# Antibody swaps against a CheY-like receiver domain

The target is a CheY chemotaxis protein or CheY-like receiver (REC) domain from Hyphomicrobiales.

Target sequence: MISSSTGIILVVEDEPILRMVMSDQLGDLGFTTIEAEDASAALPVLAGDLPIALMITDVELPGMDGRALAERALALRPSLGILFSTGDVAGIRLWPGFDPATMQAIGKPFEVKDLVAAMTALIKQPLEAAGEGQ

Starting antibody Fv, each chain numbered sequentially: VH: EVQLVESGGGLVQPGGSLRLSCAASGFDFDISFMHWVRQAPGKGLEWVAYIFPLLDRKYYADSVKGRFTISADTSKNTAYLQMNSLRAEDTAVYYCARQDFYYGLVPTGLDYWGQGTLVTVSS VL: DIQMTQSPSSLSASVGDRVTITCRASQSIIHRLAWYQQKPGKAPKLLIYSAFTLQSGVPSRFSGSRSGTDFTLTISSLQPEDFATYYCQQKYSTRRTFGQGTKVEIK

Folding the sequences together gives this model.
Amino acid sequence: MISSSTGIILVVEDEPILRMVMSDQLGDLGFTTIEAEDASAALPVLAGDLPIALMITDVELPGMDGRALAERALALRPSLGILFSTGDVAGIRLWPGFDPATMQAIGKPFEVKDLVAAMTALIKQPLEAAGEGQ
Amino acid sequence: EVQLVESGGGLVQPGGSLRLSCAASGFDFDISFMHWVRQAPGKGLEWVAYIFPLLDRKYYADSVKGRFTISADTSKNTAYLQMNSLRAEDTAVYYCARQDFYYGLVPTGLDYWGQGTLVTVSS
Amino acid sequence: DIQMTQSPSSLSASVGDRVTITCRASQSIIHRLAWYQQKPGKAPKLLIYSAFTLQSGVPSRFSGSRSGTDFTLTISSLQPEDFATYYCQQKYSTRRTFGQGTKVEIK
């Protein structure tokens, strides 16, 4: 059972090892993760009732790419934070659908501080308060 | 060179308190998970707590929750374990250990450990 | 908490033997398991993480495997420096738990 003081993060990544690594690291930070290998696995989760705090998605996905997935996700969940993971951060920021109110981008490979900064900007609750504090 | 040095162990009476320190060097402390693991004499390993200093995210074993507090001082690269309401069963060697937070490689377990510091809780 | 049950609790073996140690999780932990080696009076040393992956500097005679909730550490040809106590640890839950340990002794 995962602590209710943490949110659920949807991780959309087609590379199995990268998906495993990201989910493991987020789990150690106290988040529950749901993994999806592509948009067709992600969309049923987004259409459901789970409280998704953040979607982290690769831009280059087989089938529907991460940009198209982000548009569909925001149609289903207008306040959802979306973090793109990409080799071309400048390119995603120039995409006409990129809305800094709900979206951030980090490079591959990323530094942990950049990940934390992006998550802090996108998740509506303070990350620092999410652990088992004493 | 990664180094972890524990200190603060000693003899204490039941109900007493001690504060353990883990001085860290050779890595980026803020973005590493810092753990305490203990081992009672002749017994196995028991995980106690960990902290992620950058976010101050903390987790505890049930056996110590409410009595022990893990903390970190990022300006000193030092993790702490404040142990209150000590019991005889808390007698152990206390190790601090590092878990790296690292993108692009499979995450490691506890890859660096200190030498340990002995805590004895006895009347 | 997730219980980790190691077997055997101890074993005796000779140099050159193939040694197998098992660890069973009380629930699925997927691949989130590590193996540690500890010699008397020393801190533990990480051998394997993510069930299968050797830590840097660990000899290739060590390997890890998984079948459902059963995890296995194998030493293909035991060396004199391998006489030690071995622990598994699950990393699936934020509240980590170790197995009780397996002592490998010289026969």
């Amino acid at each position: 059972m995962i602590s209710s003081s943490t949110g659920i993060i949807l991780v959309v990544e087609d590379e199995p090892i990268l998906r495993m690594v990201m989910s493991d690291q987020l789990g150690d930070l106290g988040f529950t993760t749901i993994e999806a290998e592509d948009a067709s696995a992600a969309l049923p989760v987004l259409a459901g009732d789970l409280p998704i705090a953040l979607m982290i998605t690769d831009v280059e996905l087989p089938g529907m790419d991460g940009r198209a997935l982000a548009e569909r996700a925001l149609a289903l969940r207008p306040s959802l934070g979306i973090l793109f993971s990409t080799g071309d951060v400048a390119g995603i920021r120039l995409w006409p659908g990129f809305d800094p109110a709900t979206m951030q981008a980090i490079g591959k490979p990323f530094e942990v501080k950049d990940l934390v900064a992006a998550m802090t900007a996108l998740i509506k609750q303070p990350l620092e308060a999410a652990g088992e504090g004493q | 060179e990664v180094q972890l040095v524990e200190s603060g162990g000693g003899l204490v009476q039941p109900g007493g308190s001690l504060r353990l320190s883990c001085a860290a060097s050779g890595f980026d402390f803020d973005i590493s998970f810092m753990h305490w693991v203990r081992q009672a004499p002749g017994k196995g390993l028991e995980w106690v707590a960990y902290i992620f200093p950058l976010l101050d995210r903390k987790y505890y074993a049930d056996s110590v929750k409410g009595r022990f507090t893990i903390s970190a001082d990022t300006s000193k690269n030092t993790a702490y374990l404040q142990m209150n309401s000590l019991r005889a069963e808390d007698t152990a060697v206390y190790y601090c250990a590092r878990q790296d937070f690292y993108y692009g490689l499979v995450p490691t377990g506890l890859d660096y450990w200190g030498q340990g510091t002995l805590v004895t809780v006895s009347s | 908490d997730i219980q980790m049950t190691q077997s055997p609790s101890s074993l005796s073996a000779s140099v050159g033997d193939r040694v197998t140690i098992t660890c069973r999780a009380s629930q699925s932990i997927i691949h989130r398991l590590a193996w540690y080696q500890q010699k008397p009076g020393k801190a533990p040393k990480l051998l394997i993480y993510s069930a299968f992956t050797l830590q840097s500097g660990v000899p290739s005679r060590f390997s890890g495997s998984r079948s459902g909730t059963d995890f296995t550490l194998t030493i293909s040809s035991l060396q004199p420096e391998d006489f030690a106590t071995y622990y598994c640890q699950q990393k699936y839950s934020t509240r980590r738990t170790f197995g009780q340990g397996t002592k490998v002794e010289i026969k």

All structures and binding effects here are computed, not measured, and may be mistaken.

## Heavy F33L and Y59R

What happens if the heavy chain takes F to L at position 33 and Y to R at position 59?

Prediction: The mutant is far less likely to bind than the starting design, which remains the template. Heavy F33 in CDR-H1 lies against target D28 and L29, while heavy Y59 in CDR-H2 hydrogen-bonds to the target's L29 backbone and touches G131 and E132. Losing aromatic surface may hurt, but the model cannot place the mutant reliably.

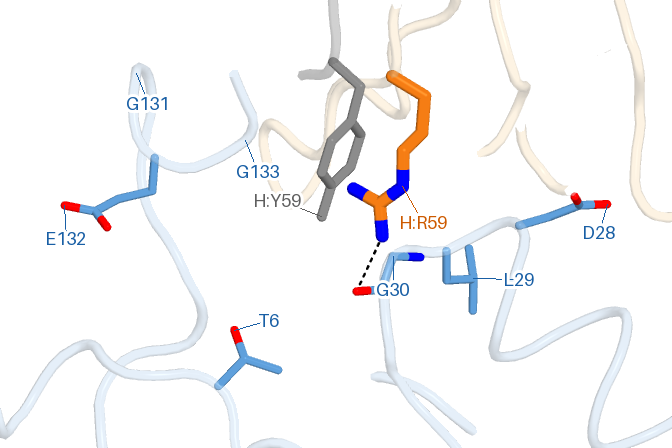
Heavy Y59R near target L29, G131 and E132, with the old side chain gray, the new one orange and target residues blue. In every panel, a dashed line is a polar contact in that particular model; a bond that most other predictions lack is treated as absent in the text.

## Heavy F52M and light R32K

How about heavy F to M at position 52, with light R to K at position 32?

Prediction: Binding becomes much less likely, and the template stays. Heavy F52 rests on target L29, and light R32 in CDR-L1 forms a salt bridge with target D24. Methionine keeps the hydrophobicity and lysine the charge, so shape may matter, though the mutant's position is too uncertain to tell.

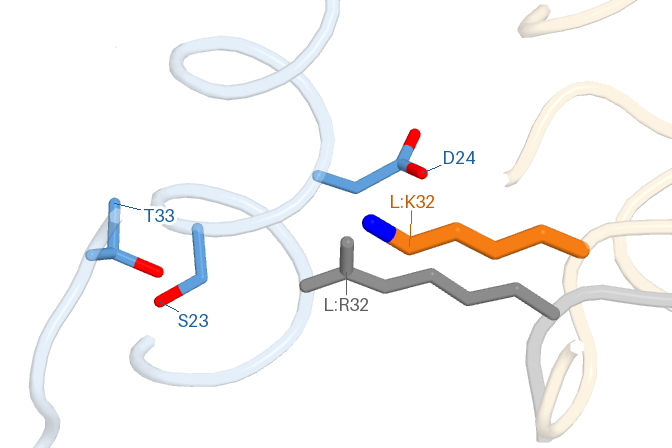
Light R32K beside target S23 and D24.

## Heavy Y102G and L110M

What follows from two CDR-H3 swaps, heavy Y to G at position 102 and L to M at position 110?

Prediction: This mutant is more likely to bind and becomes the template. Heavy G102 keeps the backbone hydrogen bond to target Q25, and heavy 110 makes no lasting contact either way. Light K91 gains a salt bridge to target D28, light H31 reaches target D24, and light R32 bonds to the target's S23 backbone. Glycine may let the loop settle differently, although neither swap is tested alone.

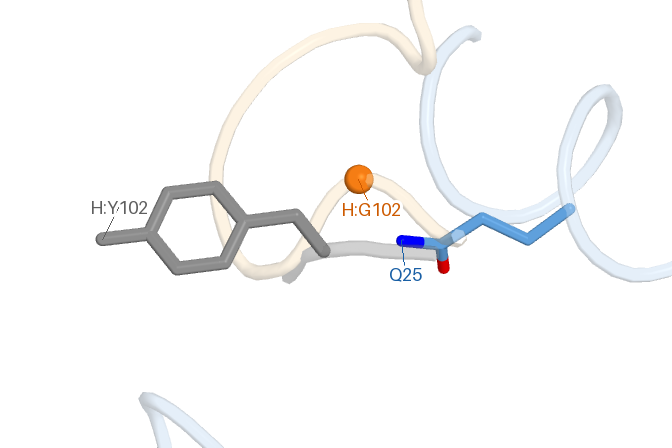
Heavy Y102G beside target Q25.

## Heavy I31L and G102A

Where do heavy I to L at position 31 and G to A at position 102 lead?

Prediction: The model finds binding far less likely, so neither is kept. Heavy I31 touches target V112 and K113, whereas leucine reaches only V112. Alanine preserves the backbone bond to target Q25. These small contact changes hardly explain so large a drop.

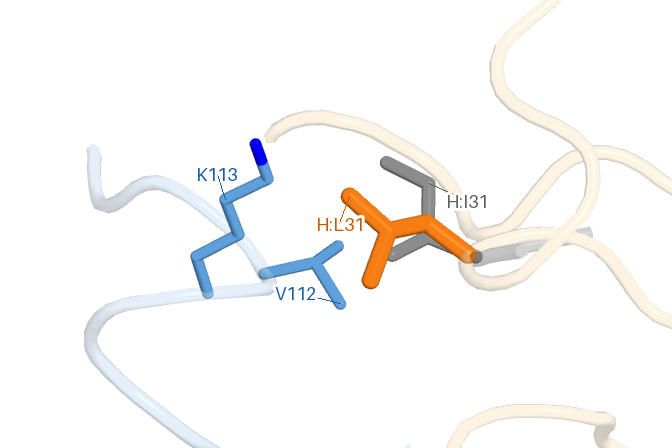
Heavy I31L beside target V112 and K113.

## Heavy G102M and P107N

What about heavy G to M at position 102 and P to N at position 107?

Prediction: The mutant is less likely to bind, and the template holds. Methionine retains the bond to target Q25, while asparagine trades proline's contacts with target V21 and D24 for a hydrogen bond to D28. Heavy F101 loses target L115, and light H31 loses target D24. Replacing both glycine and proline may reshape CDR-H3.

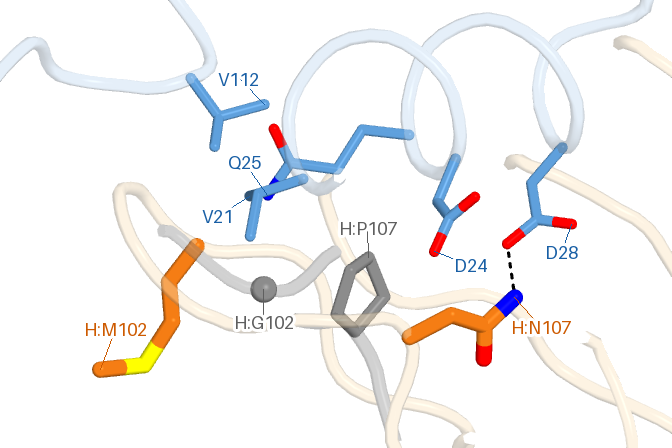
Heavy P107N and G102M with target V21, D24, Q25 and D28.

## Heavy I31G and D111Q

How does the antibody fare with heavy I to G at position 31 and D to Q at position 111?

Prediction: Binding is more likely, making this the new template. Heavy G31 gives up target K113 and only grazes V112, but heavy L54 now covers both, and heavy Y103 reaches target K108. Removing isoleucine may make room for that leucine. Heavy 111 has no stable contact before or after, yet its lost charge could contribute.

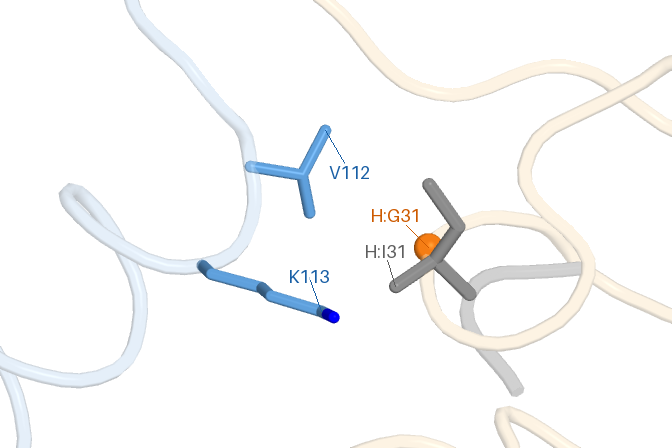
Heavy I31G near target V112 and K113.

## Heavy G31V and Y59S

What comes of heavy G to V at position 31 and Y to S at position 59?

Prediction: This pair is much less likely to bind and is dropped. Valine regains target V112 and K113, while heavy L54 loses V112, suggesting that the two compete for space. Serine, probably too short, loses tyrosine's hydrogen bond to the target's L29 backbone.

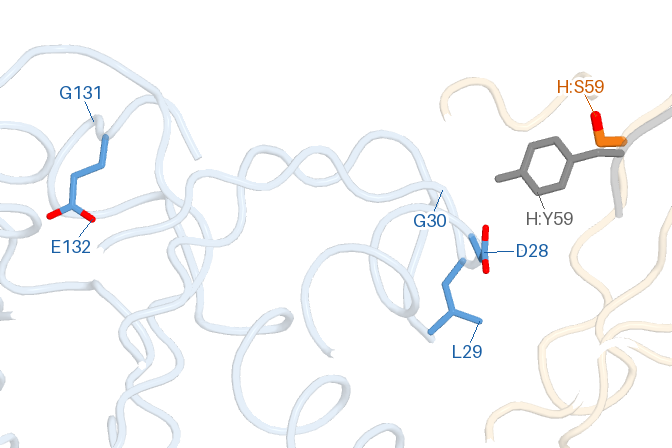
Heavy Y59S near target L29, G30 and E132.

## Heavy L54H and L55R

What if CDR-H2 takes heavy L to H at position 54 and L to R at position 55?

Prediction: The modelled chance of binding falls sharply, leaving the template unchanged. Histidine keeps target K113 and V116 but loses V112. Arginine keeps target V116 and hydrogen-bonds to T120, but loses L29 and L127. This largely hydrophobic patch probably suits leucines better than these polar replacements.

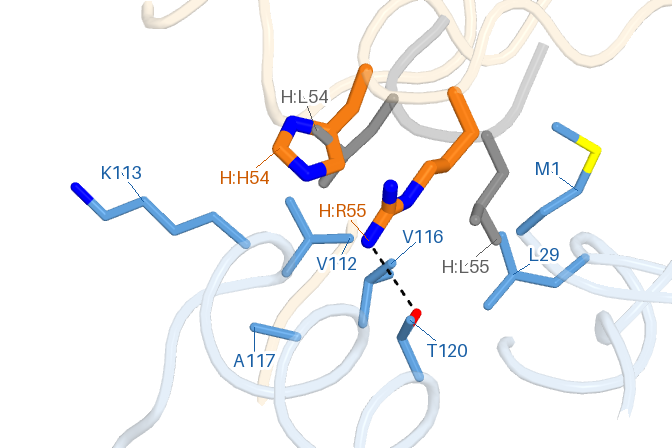
Heavy L55R and L54H with target L29, V112, K113, V116 and T120.

## Heavy L54G and G102Y

What is the effect of heavy L to G at position 54 and G to Y at position 102?

Prediction: The mutant is far less likely to bind than the template, which stays. Glycine abandons leucine's contacts with target V112, K113 and V116. Tyrosine touches target E111 but loses the backbone bond to Q25, and heavy F101 slips off target L29. Both loops appear to suffer.

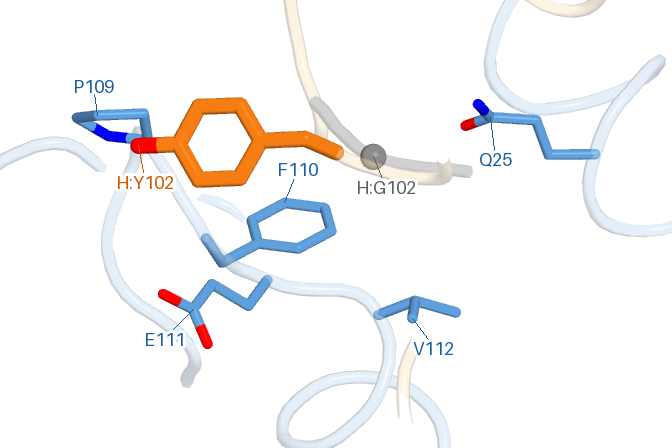
Heavy G102Y among target Q25, F110, E111 and V112.

## Heavy G102A and light K91I

How do heavy G to A at position 102 and light K to I at position 91 play out?

Prediction: They make binding much less likely and are discarded. In the template, heavy G102 bonds to target Q25, and light K91 in CDR-L3 pairs with target D28. Isoleucine cannot form that salt bridge, a plausible cost, but the model yields no trustworthy complex.

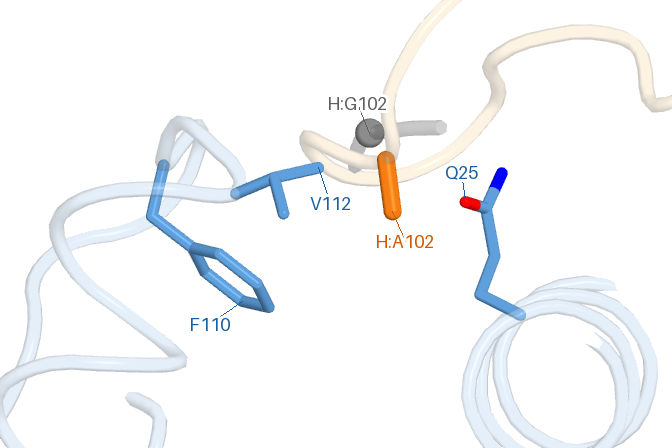
Heavy G102A near target Q25, F110 and V112.

## Heavy F33I and light R95D

What happens with heavy F to I at position 33 and light R to D at position 95?

Prediction: By the model, binding is far less likely, so the template stands. Isoleucine still touches target D28 but loses L29, perhaps lacking the ring's reach. Light 95 has no persistent contact as either residue, though reversing its charge could matter against this acidic target.

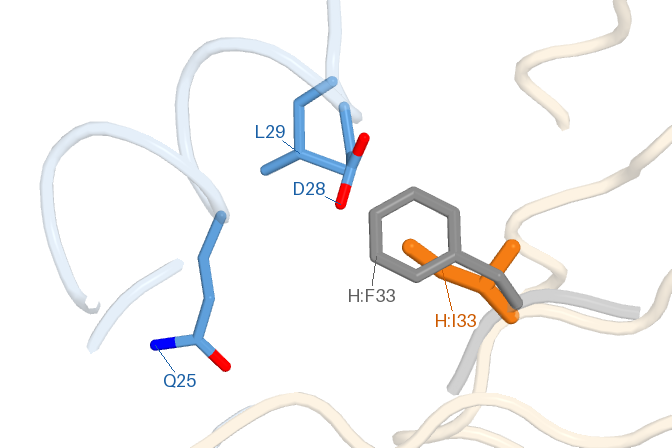
Heavy F33I beside target D28 and L29.

## Heavy G102Y and light K91E

And heavy G to Y at position 102, with light K to E at position 91?

Prediction: This mutant is much less likely to bind and is set aside. Tyrosine adds bulk where the backbone bonds to target Q25, and glutamate replaces the positive partner of target D28 with a like charge. Repulsion is a reasonable guess, but the mutant has no dependable placement.

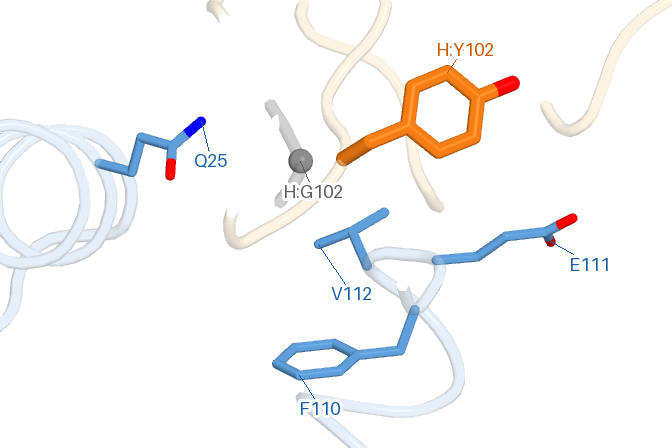
Heavy G102Y near target Q25, F110 and V112.

## Heavy L54E and G102Y

Where do heavy L to E at position 54 and G to Y at position 102 leave us?

Prediction: Binding is far less likely, and neither swap carries forward. Glutamate only brushes target V112 and K113 and loses V116, probably a poor match for those valines. Tyrosine keeps the bond to target Q25 and adds P109 and F110, but heavy Y103 loses target P109, perhaps displaced by its neighbor.

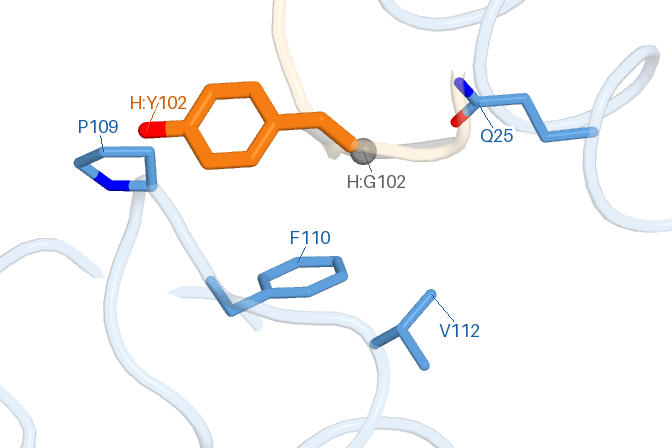
Heavy G102Y with target Q25, P109 and F110.

## Heavy L55I and Y59R

What do heavy L to I at position 55 and Y to R at position 59 bring?

Prediction: The mutant is about as likely to bind as the template, which is retained. Isoleucine keeps target L127 but loses L29 and V116. Arginine exchanges the bond to target L29 for a salt bridge with E128 and bonds to the E128 and A130 backbones. Gains may offset losses. Since arginine is tolerated here, heavy F33L looks the likelier culprit in the first mutant, although the template differs.

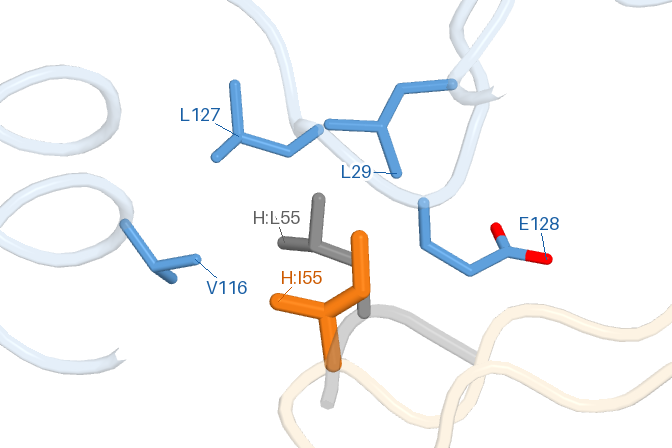
Heavy L55I among target L29, V116 and L127.

## Heavy M34I and L105D

What about heavy M to I at position 34 and L to D at position 105?

Prediction: The model rates this mutant more likely to bind, and it becomes the template. Heavy 34 makes no sustained contact in either form, and heavy D105 touches target I17 just as leucine does. Heavy K65 gains target E132, while heavy V106 loses target Q25. These contacts do not explain the improvement.

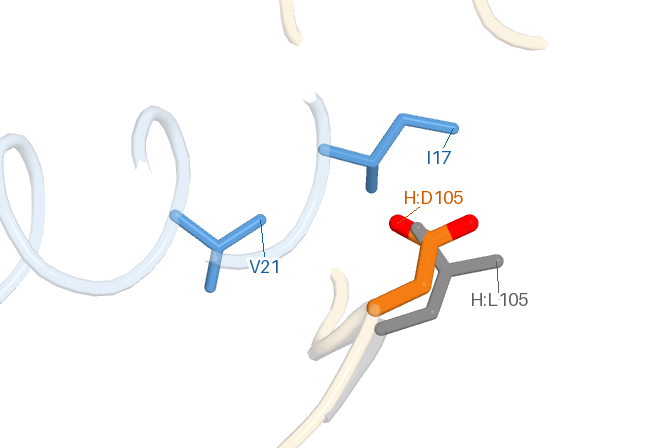
Heavy L105D beside target I17 and V21.

## What this target wants

The best design carries heavy I31G, M34I, Y102G, L105D, L110M and D111Q. By the model, it is far more likely to bind than the start, and its interface is confidently placed.

Final sequences: VH: EVQLVESGGGLVQPGGSLRLSCAASGFDFDGSFIHWVRQAPGKGLEWVAYIFPLLDRKYYADSVKGRFTISADTSKNTAYLQMNSLRAEDTAVYYCARQDFGYGDVPTGMQYWGQGTLVTVSS VL: DIQMTQSPSSLSASVGDRVTITCRASQSIIHRLAWYQQKPGKAPKLLIYSAFTLQSGVPSRFSGSRSGTDFTLTISSLQPEDFATYYCQQKYSTRRTFGQGTKVEIK

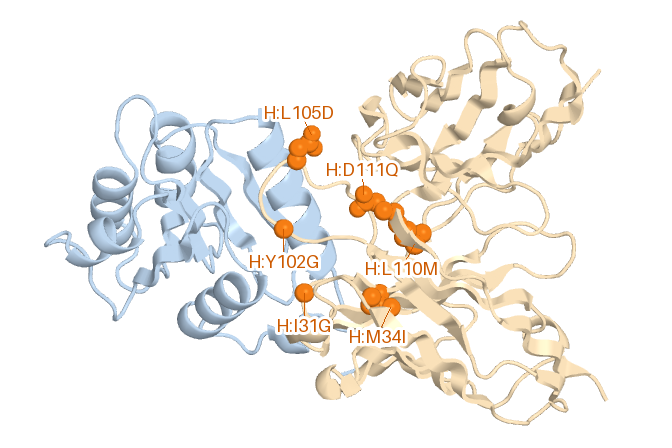
The final complex, with the target pale blue, the binder pale orange and side chains changed from the start as orange spheres.

The predictions favor hydrophobic cover for target L29, V112, L115, V116 and L127, shared among heavy F33, F52, L54, L55 and F101. Heavy Y103 covers target K108, P109 and F110. They also favor positive partners for the target's acids: light R32 for D24, light K91 and R96 for D28, and light R95 for E132. Heavy Y50, R57 and Y59 supply long hydrogen-bonding side chains for the target backbone, and arginine also appears acceptable at heavy 59.

Glycine is favored at heavy 31, apparently leaving room for heavy L54, and at heavy 102, where the backbone bonds to target Q25. Because every mutant pairs two swaps, these preferences remain inferences. The predictions argue against enlarging those glycines, shrinking heavy F33 or Y59, making heavy L54 small or polar, and removing the positive charge at light 91.